# A nanobody interface on the acidic surface of CyaY

The surface covered by the binder runs from the end of a helix, through a short loop, and onto the strand that follows. It is rich in aspartate and glutamate, with glycines around the turn that leave the backbone accessible. It belongs to the iron donor protein CyaY from Porticoccus, and the binder is a 113-residue nanobody. Every structure and every verdict on binding here comes from computation, and none from measurement.

Target sequence: MTEIGFTQLADELMLSVEDAIEGSGLDIDYESTGGVLTLTIEAENSKVIVSRQRAMSQVWLAARSGGFYLDHHDQNWRCTTTGETFEALLNRVCREQGAGEQEVFERSNG

Starting nanobody: DVQLQASGGGSVQAGGSLRLSCVASQNLFIFRRLGWYRQVPGSQRERVALINKYGTFYAGSVEGRFTISRDNAKNSIYLQMNNLKPEDSAVYYCRARRSSGYWGQGTQVTVSS

Predicted structure:
């Protein structure tokens, strides 16, 4: 994967998070600066941080439960340690941090 | 840089109505999210209403009583507040978000019983 290709895919992922938050109506604020996307889950005033890790062509996700690295494989971002897709991982950490039962990324029941 | 100018606050008796306005210095189409927040002293700001490309969303405490809307020609967002209760007393802030979020100055709403 080229450095430009990685950056484009990671930026697209981060934009998809913003769009999913908007579609969910969840009270999650987000701020994006320099390849770092910071989510604030207002119910607990807790943070989830998503950033590009260019040196390893990975996306990093920091949550209360820990830090997670994701690789792009077969058109998906997957956590290297848990095997979760990015969408599943983000849903899980947001739920753990006060987002409630509504998921950021809806399952395929739309 | 984006500036937001909120207005329309004031004093009203319980059961009354107010309409808040917020004028943006830029075209509203550049923002992904437009919203109204409120804050009572000693508490965190809470979101009461949101409008985005998917529609409108409300806090449960104001649902059915408050309506957020936008007028793109006037670069304005509004909050129609009906059947006001003393618990609605707060400083109200508009917010517009593109990649960064922008806040308006607060406008005080006071609802007397």
């Amino acid at each position: 994967m080229t450095e430009i290709g990685f950056t484009q895919l990671a930026d697209e992922l981060m934009l998809s998070v913003e769009d999913a938050i908007e579609g969910s109506g969840l009270d999650i604020d987000y701020e994006s600066t320099g390849g770092v996307l910071t989510l604030t889950i207002e119910a607990e005033n807790s943070k989830v941080i998503v950033s590009r890790q260019r040196a390893m062509s990975q996306v990093w996700l920091a949550a209360r439960s820990g830090g997670f690295y994701l690789d792009h494989h077969d058109q998906n971002w997957r956590c290297t340690t848990t095997g979760e897709t990015f969408e599943a991982l983000l849903n899980r950490v947001c739920r753990e941090q006060g987002a409630g039962e509504q998921e950021v990324f809806e399952r395929s029941n739309g | 840089d984006v500036q937001l100018q909120a207005s329309g606050g004031g004093s009203v008796q319980a059961g009354g109505s107010l309409r808040l306005s917020c004028v943006a210095s830029q075209n509203l189409f550049i923002f992904r999210r437009l919203g109204w927040y409120r804050q009572v002293p000693g508490s965190q700001r809470e979101r009461v209403a949101l409008i985005n490309k998917y529609g409108t969303f409300y806090a449960g405490s104001v649902e059915g009583r408050f309506t957020i809307s936008r007028d793109n020609a006037k670069n304005s967002i509004y909050l129609q507040m009906n059947n006001l209760k003393p618990e609605d007393s707060a400083v109200y802030y508009c917010r517009a978000r593109r990649s960064s979020g922008y806040w308006g100055q607060g406008t005080q709403v006071t609802v007397s019983s």

Residues are numbered sequentially along each chain, without an antibody numbering scheme. In the starting model, the binder's Arg32 (CDR1) and Lys53 (CDR2) form salt bridges with target Glu18 and Asp19 on the helix. Binder Arg33 spans helix and strand, framework Arg47 meets the loop at target Gly25 and Asp27, and CDR3 reaches the strand at target Asp29 to Glu31. Each round mutates the binder and compares the variant with the parent sequence, the best design up to that point.

## CDR1 and CDR2 at the end of the helix

Round 1 combines F57Y in CDR2 with S99T in CDR3. Binder Phe57 rests on target Gly25, while Ser99 only grazes target Tyr30 and Glu31. The pair is predicted to be neutral, and the parent sequence is retained. Tyr57 lies over target Ser24 and Gly25 and hydrogen-bonds to the backbone of Glu22 and Gly23, whereas Thr99 makes no lasting contact. A hydroxyl suits the free carbonyls at a helix end, but such exposed bonds may do little more than replace bonds to water.

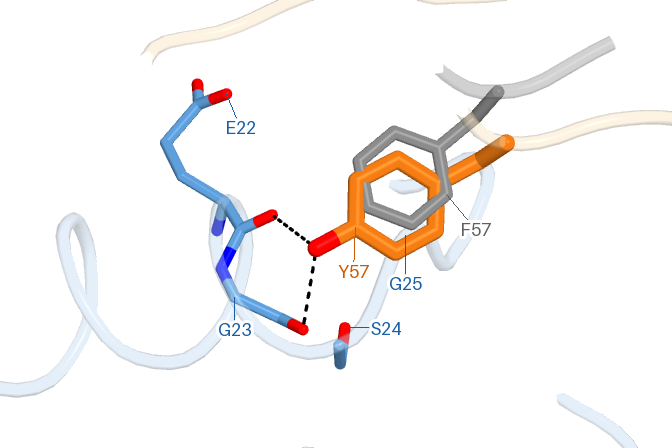
F57Y beside target Glu22, Gly23, Ser24 and Gly25, with the old side chain in gray, the new one in orange and target residues in blue. Throughout, dashed lines are the polar contacts of just the one model drawn; a bond that most other predictions lack is treated as absent in the text.

Round 2 pairs F57Y with another CDR2 mutation, N52R. Binder Phe57 covers target Gly25, and Asn52 hydrogen-bonds to both the side chain and the backbone of target Glu22. The modelled interface deteriorates, and the variant cannot be placed reliably on the target. Because Tyr57 is tolerated in round 1, suspicion falls on Arg52, which may be too long for this site despite its complementary charge.

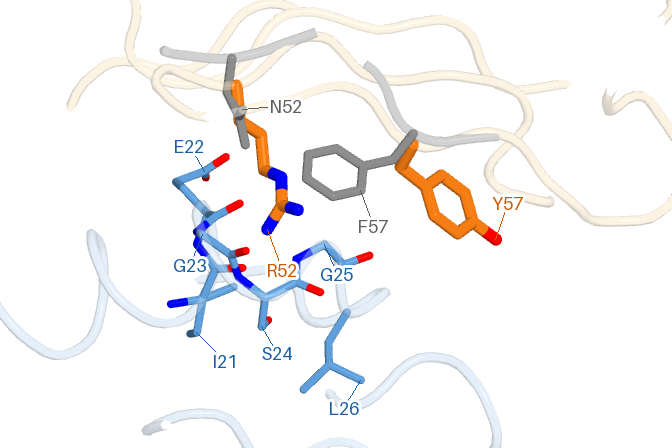
F57Y and N52R, overlaid on the parent's pose, with target residues Ile21 to Leu26.

In round 3, R32Q replaces the binder's salt-bridge partner for target Glu18. Y54Q replaces a CDR2 tyrosine that hydrogen-bonds to target Asp19 and lies against Asp19, Glu22 and Gly23. Together they are computed to be unfavorable, and no dependable binding geometry emerges. The lost charge, the lost ring or both could be responsible.

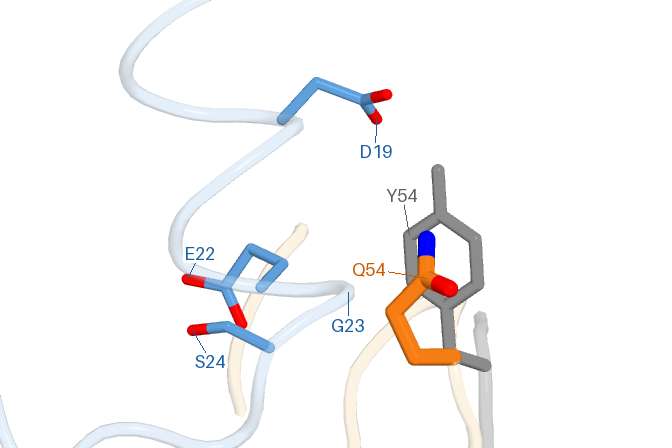
Y54Q, superposed on the parent's pose, near target Asp19, Glu22, Gly23 and Ser24.

Round 4 tests R33K alone. Binder Arg33 forms salt bridges with target Glu22 and Asp29 and a hydrogen bond to the backbone of Ile28. Lysine is predicted to be deleterious, leaving the binder's position uncertain. The charge is preserved, so the difference presumably lies in side-chain shape or hydrogen-bonding geometry, although there are no trustworthy new contacts to confirm this.

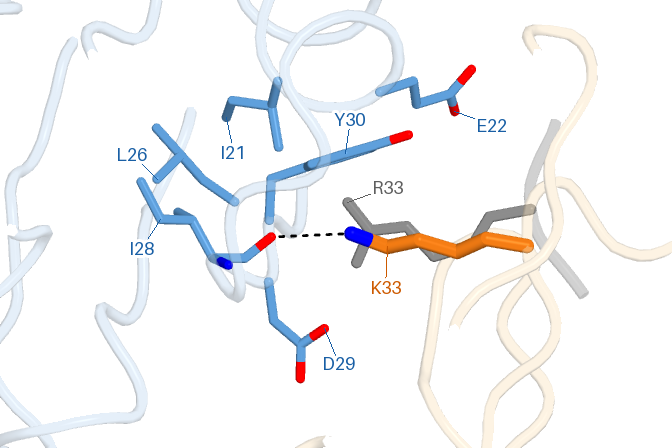
R33K among target Ile21, Glu22, Leu26, Ile28, Asp29 and Tyr30.

Round 5 introduces Y54K and F57N, replacing the binder rings that cover target Asp19, Glu22 and Gly23, and target Gly25, respectively. The combination is predicted to be harmful, and the model settles on no clear arrangement. An added positive charge near the acidic helix apparently does not make up for the loss of these flat surfaces.

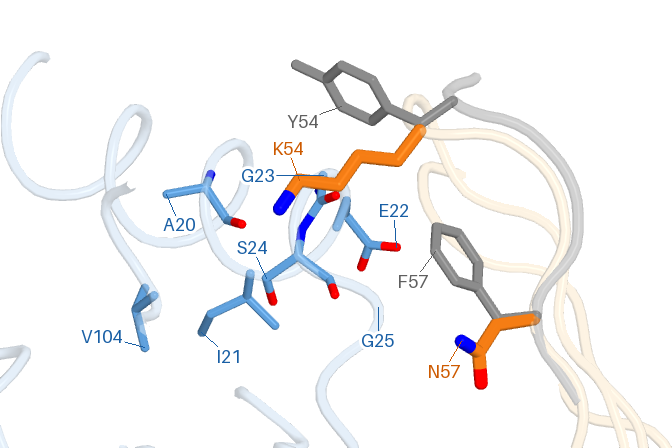
Y54K and F57N, laid over the parent's pose, with target Ala20 to Gly25 and Val104.

Round 6 changes the same positions with Y54N and F57H, again exchanging binder Tyr54 on the helix and Phe57 over target Gly25. The result is computed to be unfavorable, with no reliable placement of the binder. Rounds 3, 5 and 6 all put a nonaromatic polar residue at position 54, which suggests that the ring matters, though each also carries a second mutation.

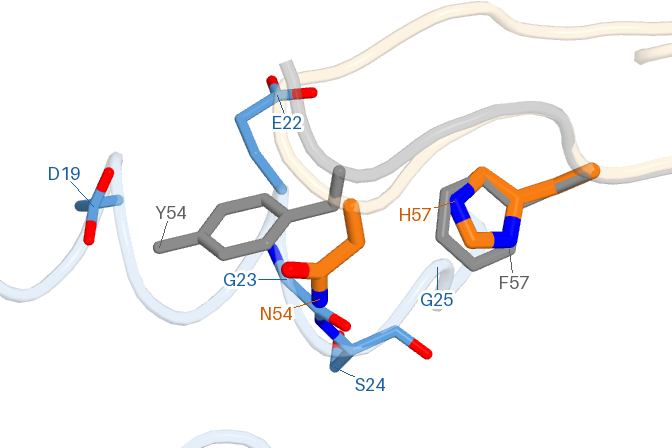
Y54N and F57H, superposed on the parent's pose, beside target Asp19 and Glu22 to Gly25.

## The loop, Glu22 and the edge of the strand

Round 7 makes L50R at a CDR2 position that has no persistent contact with the target. The mutation is predicted to be harmless but brings no gain, so it is not carried forward. Arg50 reaches the backbone of target Leu26 with a hydrogen bond, yet forms no salt bridge with neighboring Asp27. The new bond may only offset the cost of ordering a long, flexible side chain.

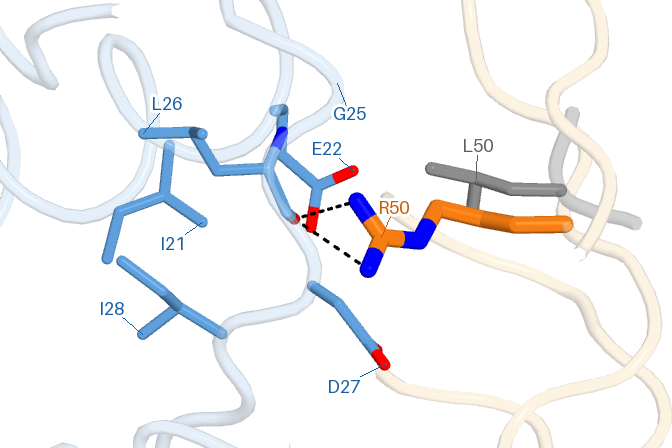
L50R with target Ile21, Glu22 and Gly25 to Ile28.

Round 8 joins N52Q to R95V. Binder Asn52 hydrogen-bonds to target Glu22, and Arg95 in CDR3 forms a salt bridge with target Asp29. Here the modelled interface deteriorates, and the orientation of the binder becomes doubtful. Glutamine moves the amide outward by a methylene group, and valine cannot pair with a carboxylate, so either change could account for the result.

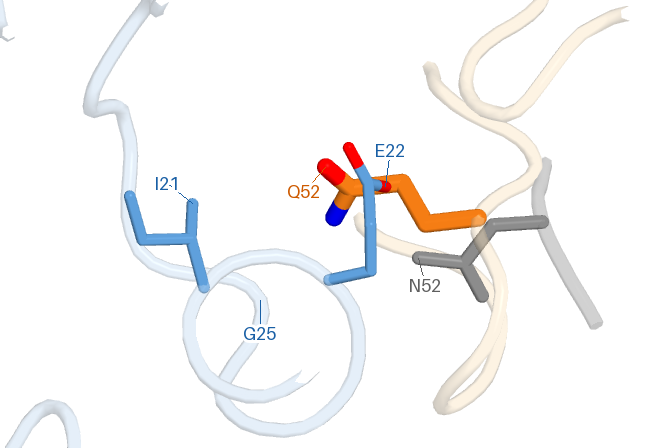
N52Q, overlaid on the parent's pose, near target Ile21, Glu22 and Gly25.

In round 9, N52F replaces the binder amide that engages target Glu22, and S100G alters a CDR3 residue with no regular target contact. This pair is predicted to be deleterious and yields no credible docked structure. A phenyl ring cannot supply the asparagine's hydrogen bonds, which is a plausible cause, although added flexibility from glycine cannot be excluded.

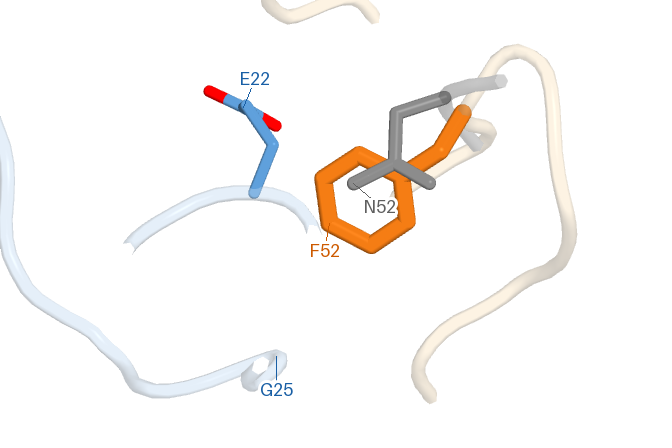
N52F, laid over the parent's pose, with target Glu22 and Gly25.

Round 10 applies S99A to the binder serine that brushes target Tyr30 and Glu31. The change is predicted to be neutral and is not kept. Ala99 makes no sustained contact. Elsewhere, binder Arg47 gains a salt bridge with target Asp27, while Tyr54 loses its hold on target Asp19. Together with round 1, this suggests that the serine contributes little in this parent sequence.

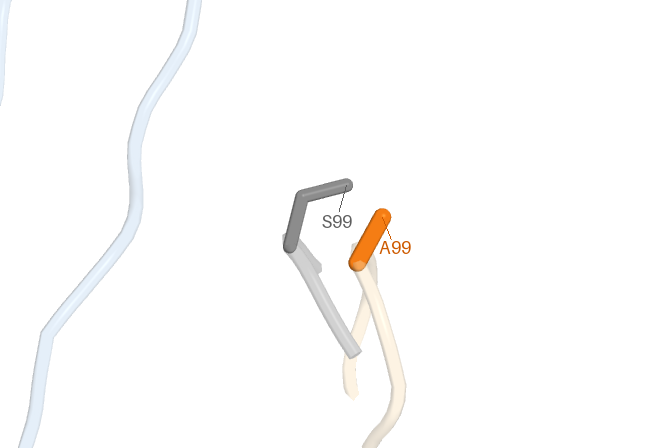
S99A, with no target residue near enough to be drawn.

Round 11 tests N52H by itself, again replacing the binder's hydrogen-bonding partner for the side chain and backbone of target Glu22. Histidine is computed to be unfavorable, and no well-defined complex results. This single mutation implicates position 52 directly. Every replacement tried there is larger than asparagine, so the site probably requires a compact polar group at just this distance from the helix.

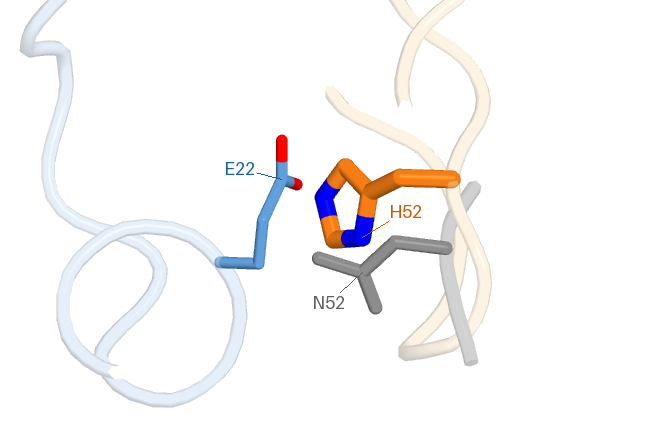
N52H next to target Glu22.

## The helix face and its flanking contacts

Round 12 combines Y54F with G101S. Binder Tyr54 hydrogen-bonds to target Asp19 and lies along the helix, while Gly101 in CDR3 has no consistent target contact. The modelled interface improves, and this variant becomes the parent sequence. Phe54 still covers target Asp19, Glu22 and Gly23, so the hydroxyl appears dispensable. Ser101 makes no stable contact, and binder Arg97 loses its salt bridge with target Asp29. These contacts do not explain the gain, and neither mutation can be credited separately.

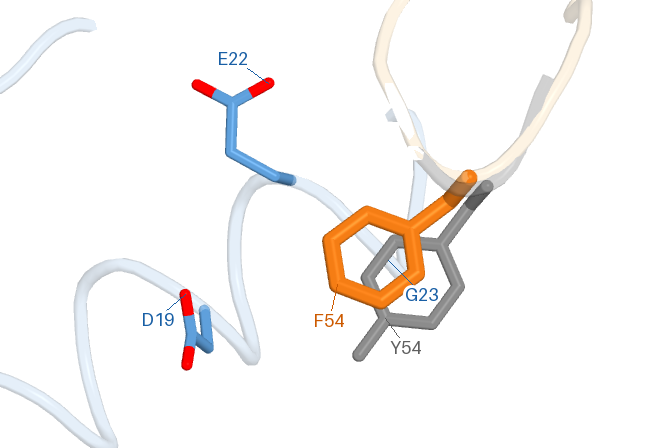
Y54F against target Asp19, Glu22 and Gly23.

Round 13 introduces R32P and R95L. In the new parent sequence, binder Arg32 pairs with target Glu18, touches Glu22 and Tyr30, and hydrogen-bonds to Tyr30, while Arg95 pairs with target Asp29. The mutations are predicted to be severely harmful, and the binder has no dependable position. Charge pairing is removed at both helix and strand, and proline may also distort CDR1, but the individual effects cannot be separated.

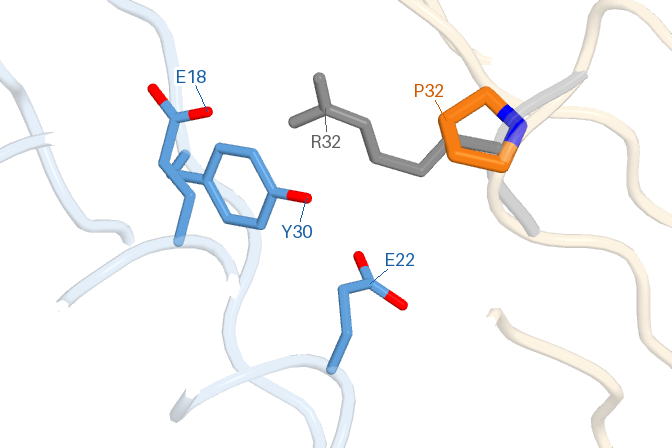
R32P, superposed on the parent's pose, with target Glu18, Glu22 and Tyr30.

Round 14 makes F57I, where the binder's ring now lies across target Gly23, Ser24 and Gly25. The modelled interface is about as good as before, and the parent sequence stands. Ile57 touches only Gly25, while binder Arg32 gains contact surface with target Glu18 and loses its hydrogen bond to Tyr30. Position 57 therefore seems not to need an aromatic ring.

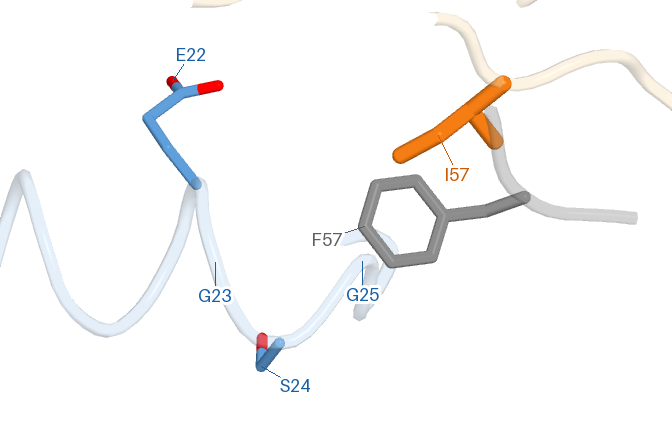
F57I beside target Glu22 to Gly25.

Round 15 pairs R32K with F57Q, changing the binder residue that contacts target Glu18, Glu22 and Tyr30 and the ring over target Gly23 to Gly25. The pair is predicted to be neutral and is not adopted. Lys32 keeps only the Glu18 salt bridge, Gln57 hydrogen-bonds to the backbone of target Glu22, and binder Arg47 gains a salt bridge with target Asp27. Set against the glutamine and proline variants, this suggests that positive charge is the useful property at position 32.

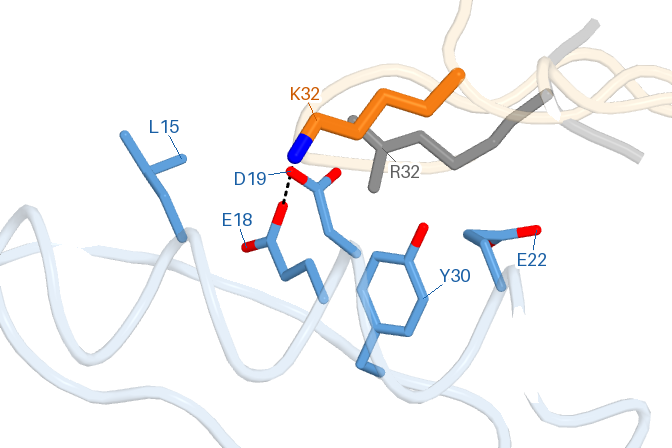
R32K among target Leu15, Glu18, Asp19, Glu22 and Tyr30.

## CDR3 and CDR1 along the strand

Round 16 combines the reversion F54Y with R97L. Binder Phe54 covers target Asp19, Glu22 and Gly23, and Arg97 rests against target Asp29 and hydrogen-bonds to the backbone of Tyr30. The combination is predicted to be beneficial and becomes the parent sequence. Tyr54 now contacts Glu22 and Gly23, and Leu97 lies against Tyr30.

Elsewhere, binder Ser99 gains a backbone-to-backbone hydrogen bond with target Ser32, Arg47 pairs with target Asp27, and Arg32 shifts its packing from target Tyr30 to Glu18. Binder Phe57 loses contact with target Ser24. Leucine may let CDR3 settle differently along the strand, but the gain cannot be assigned to one mutation.

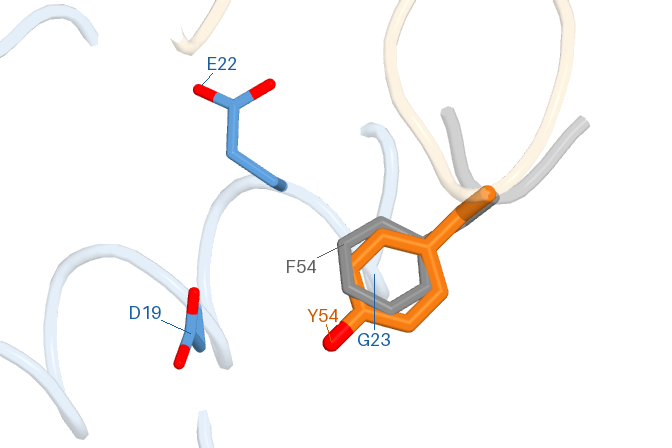
F54Y with target Asp19, Glu22 and Gly23.

Round 17 applies L97K to the binder leucine resting on target Tyr30. Lysine is computed to be favorable, and the variant becomes the parent sequence. Lys97 keeps the Tyr30 contact, hydrogen-bonds to its backbone and forms a salt bridge with target Glu31. Its methylene chain probably stands in for leucine while its amine adds charge pairing. This appears to outweigh the loss of the bond between binder Ser99 and target Ser32, and of binder Arg32's packing against target Glu18 and a salt bridge it had formed with Asp19.

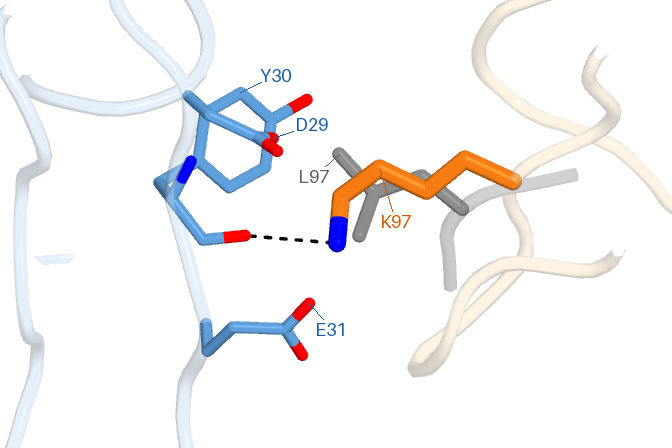
L97K alongside target Asp29, Tyr30 and Glu31.

Round 18 tests R33Q. Binder Arg33 lies against target Glu22, pairs with Glu22 and Asp29, and hydrogen-bonds to the backbone of Ile28. The mutation is predicted to be harmless, without displacing the parent sequence. Gln33 retains contact with Glu22 and hydrogen-bonds to it, while binder Arg47 loses its bonds to target Asp27 and the Leu26 backbone. Charge at position 33 is thus not essential in this model. The contacts do not explain why glutamine is tolerated when lysine is not, and the two are tested in different parent sequences.

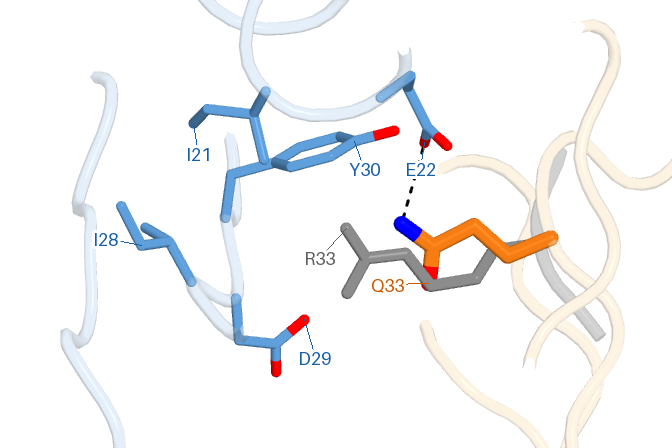
R33Q among target Ile21, Glu22, Ile28, Asp29 and Tyr30.

## The assembled interface

The best design overall is the variant from round 17: DVQLQASGGGSVQAGGSLRLSCVASQNLFIFRRLGWYRQVPGSQRERVALINKYGTFYAGSVEGRFTISRDNAKNSIYLQMNNLKPEDSAVYYCRAKRSSSYWGQGTQVTVSS

It differs from the starting nanobody by R97K and G101S, since position 54 has returned to tyrosine. It is predicted to be far better than the start, although confidence in its modelled interface is only moderate.

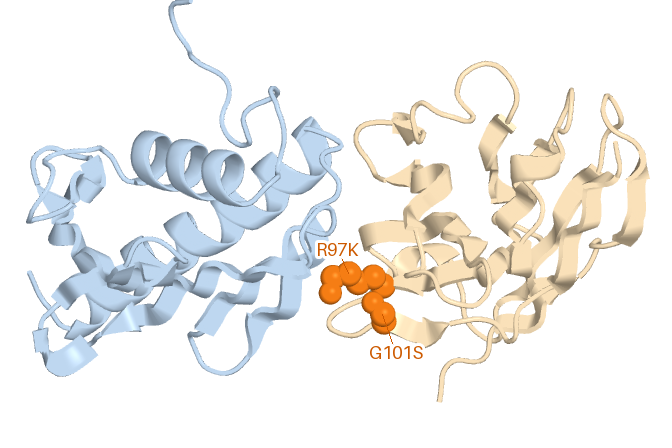
The final complex, with the target in pale blue, the binder in pale orange and the side chains that differ from the start as orange spheres.

## What the target wants from a binder

The predictions favor positive charges placed opposite particular carboxylates: binder Arg32 or Lys32 at target Glu18, Lys53 at Asp19, Arg47 at Asp27, Arg95 at Asp29 and Lys97 at Glu31. Support is most direct for Lys97, which also lies against target Tyr30. Positions 47 and 53 are never mutated, and 32 and 95 change only alongside other positions.

At the end of the helix, the models favor the compact amide of binder Asn52 against target Glu22 and an aromatic ring, tyrosine or phenylalanine, at position 54 over target Glu22 and Gly23. Binder Arg33 links helix to strand, and glutamine can replace it in the final design. Positions 50, 57 and 99 accept some substitutions without predicted gain, and Ser101 is retained without an established role.

The predictions argue against larger residues at binder position 52, lysine at 33, nonaromatic polar residues at 54, and above all the combination of proline at 32 with leucine at 95. Acidic as this surface is, an added positive charge is predicted to help only where the side chain both fits and reaches a partner.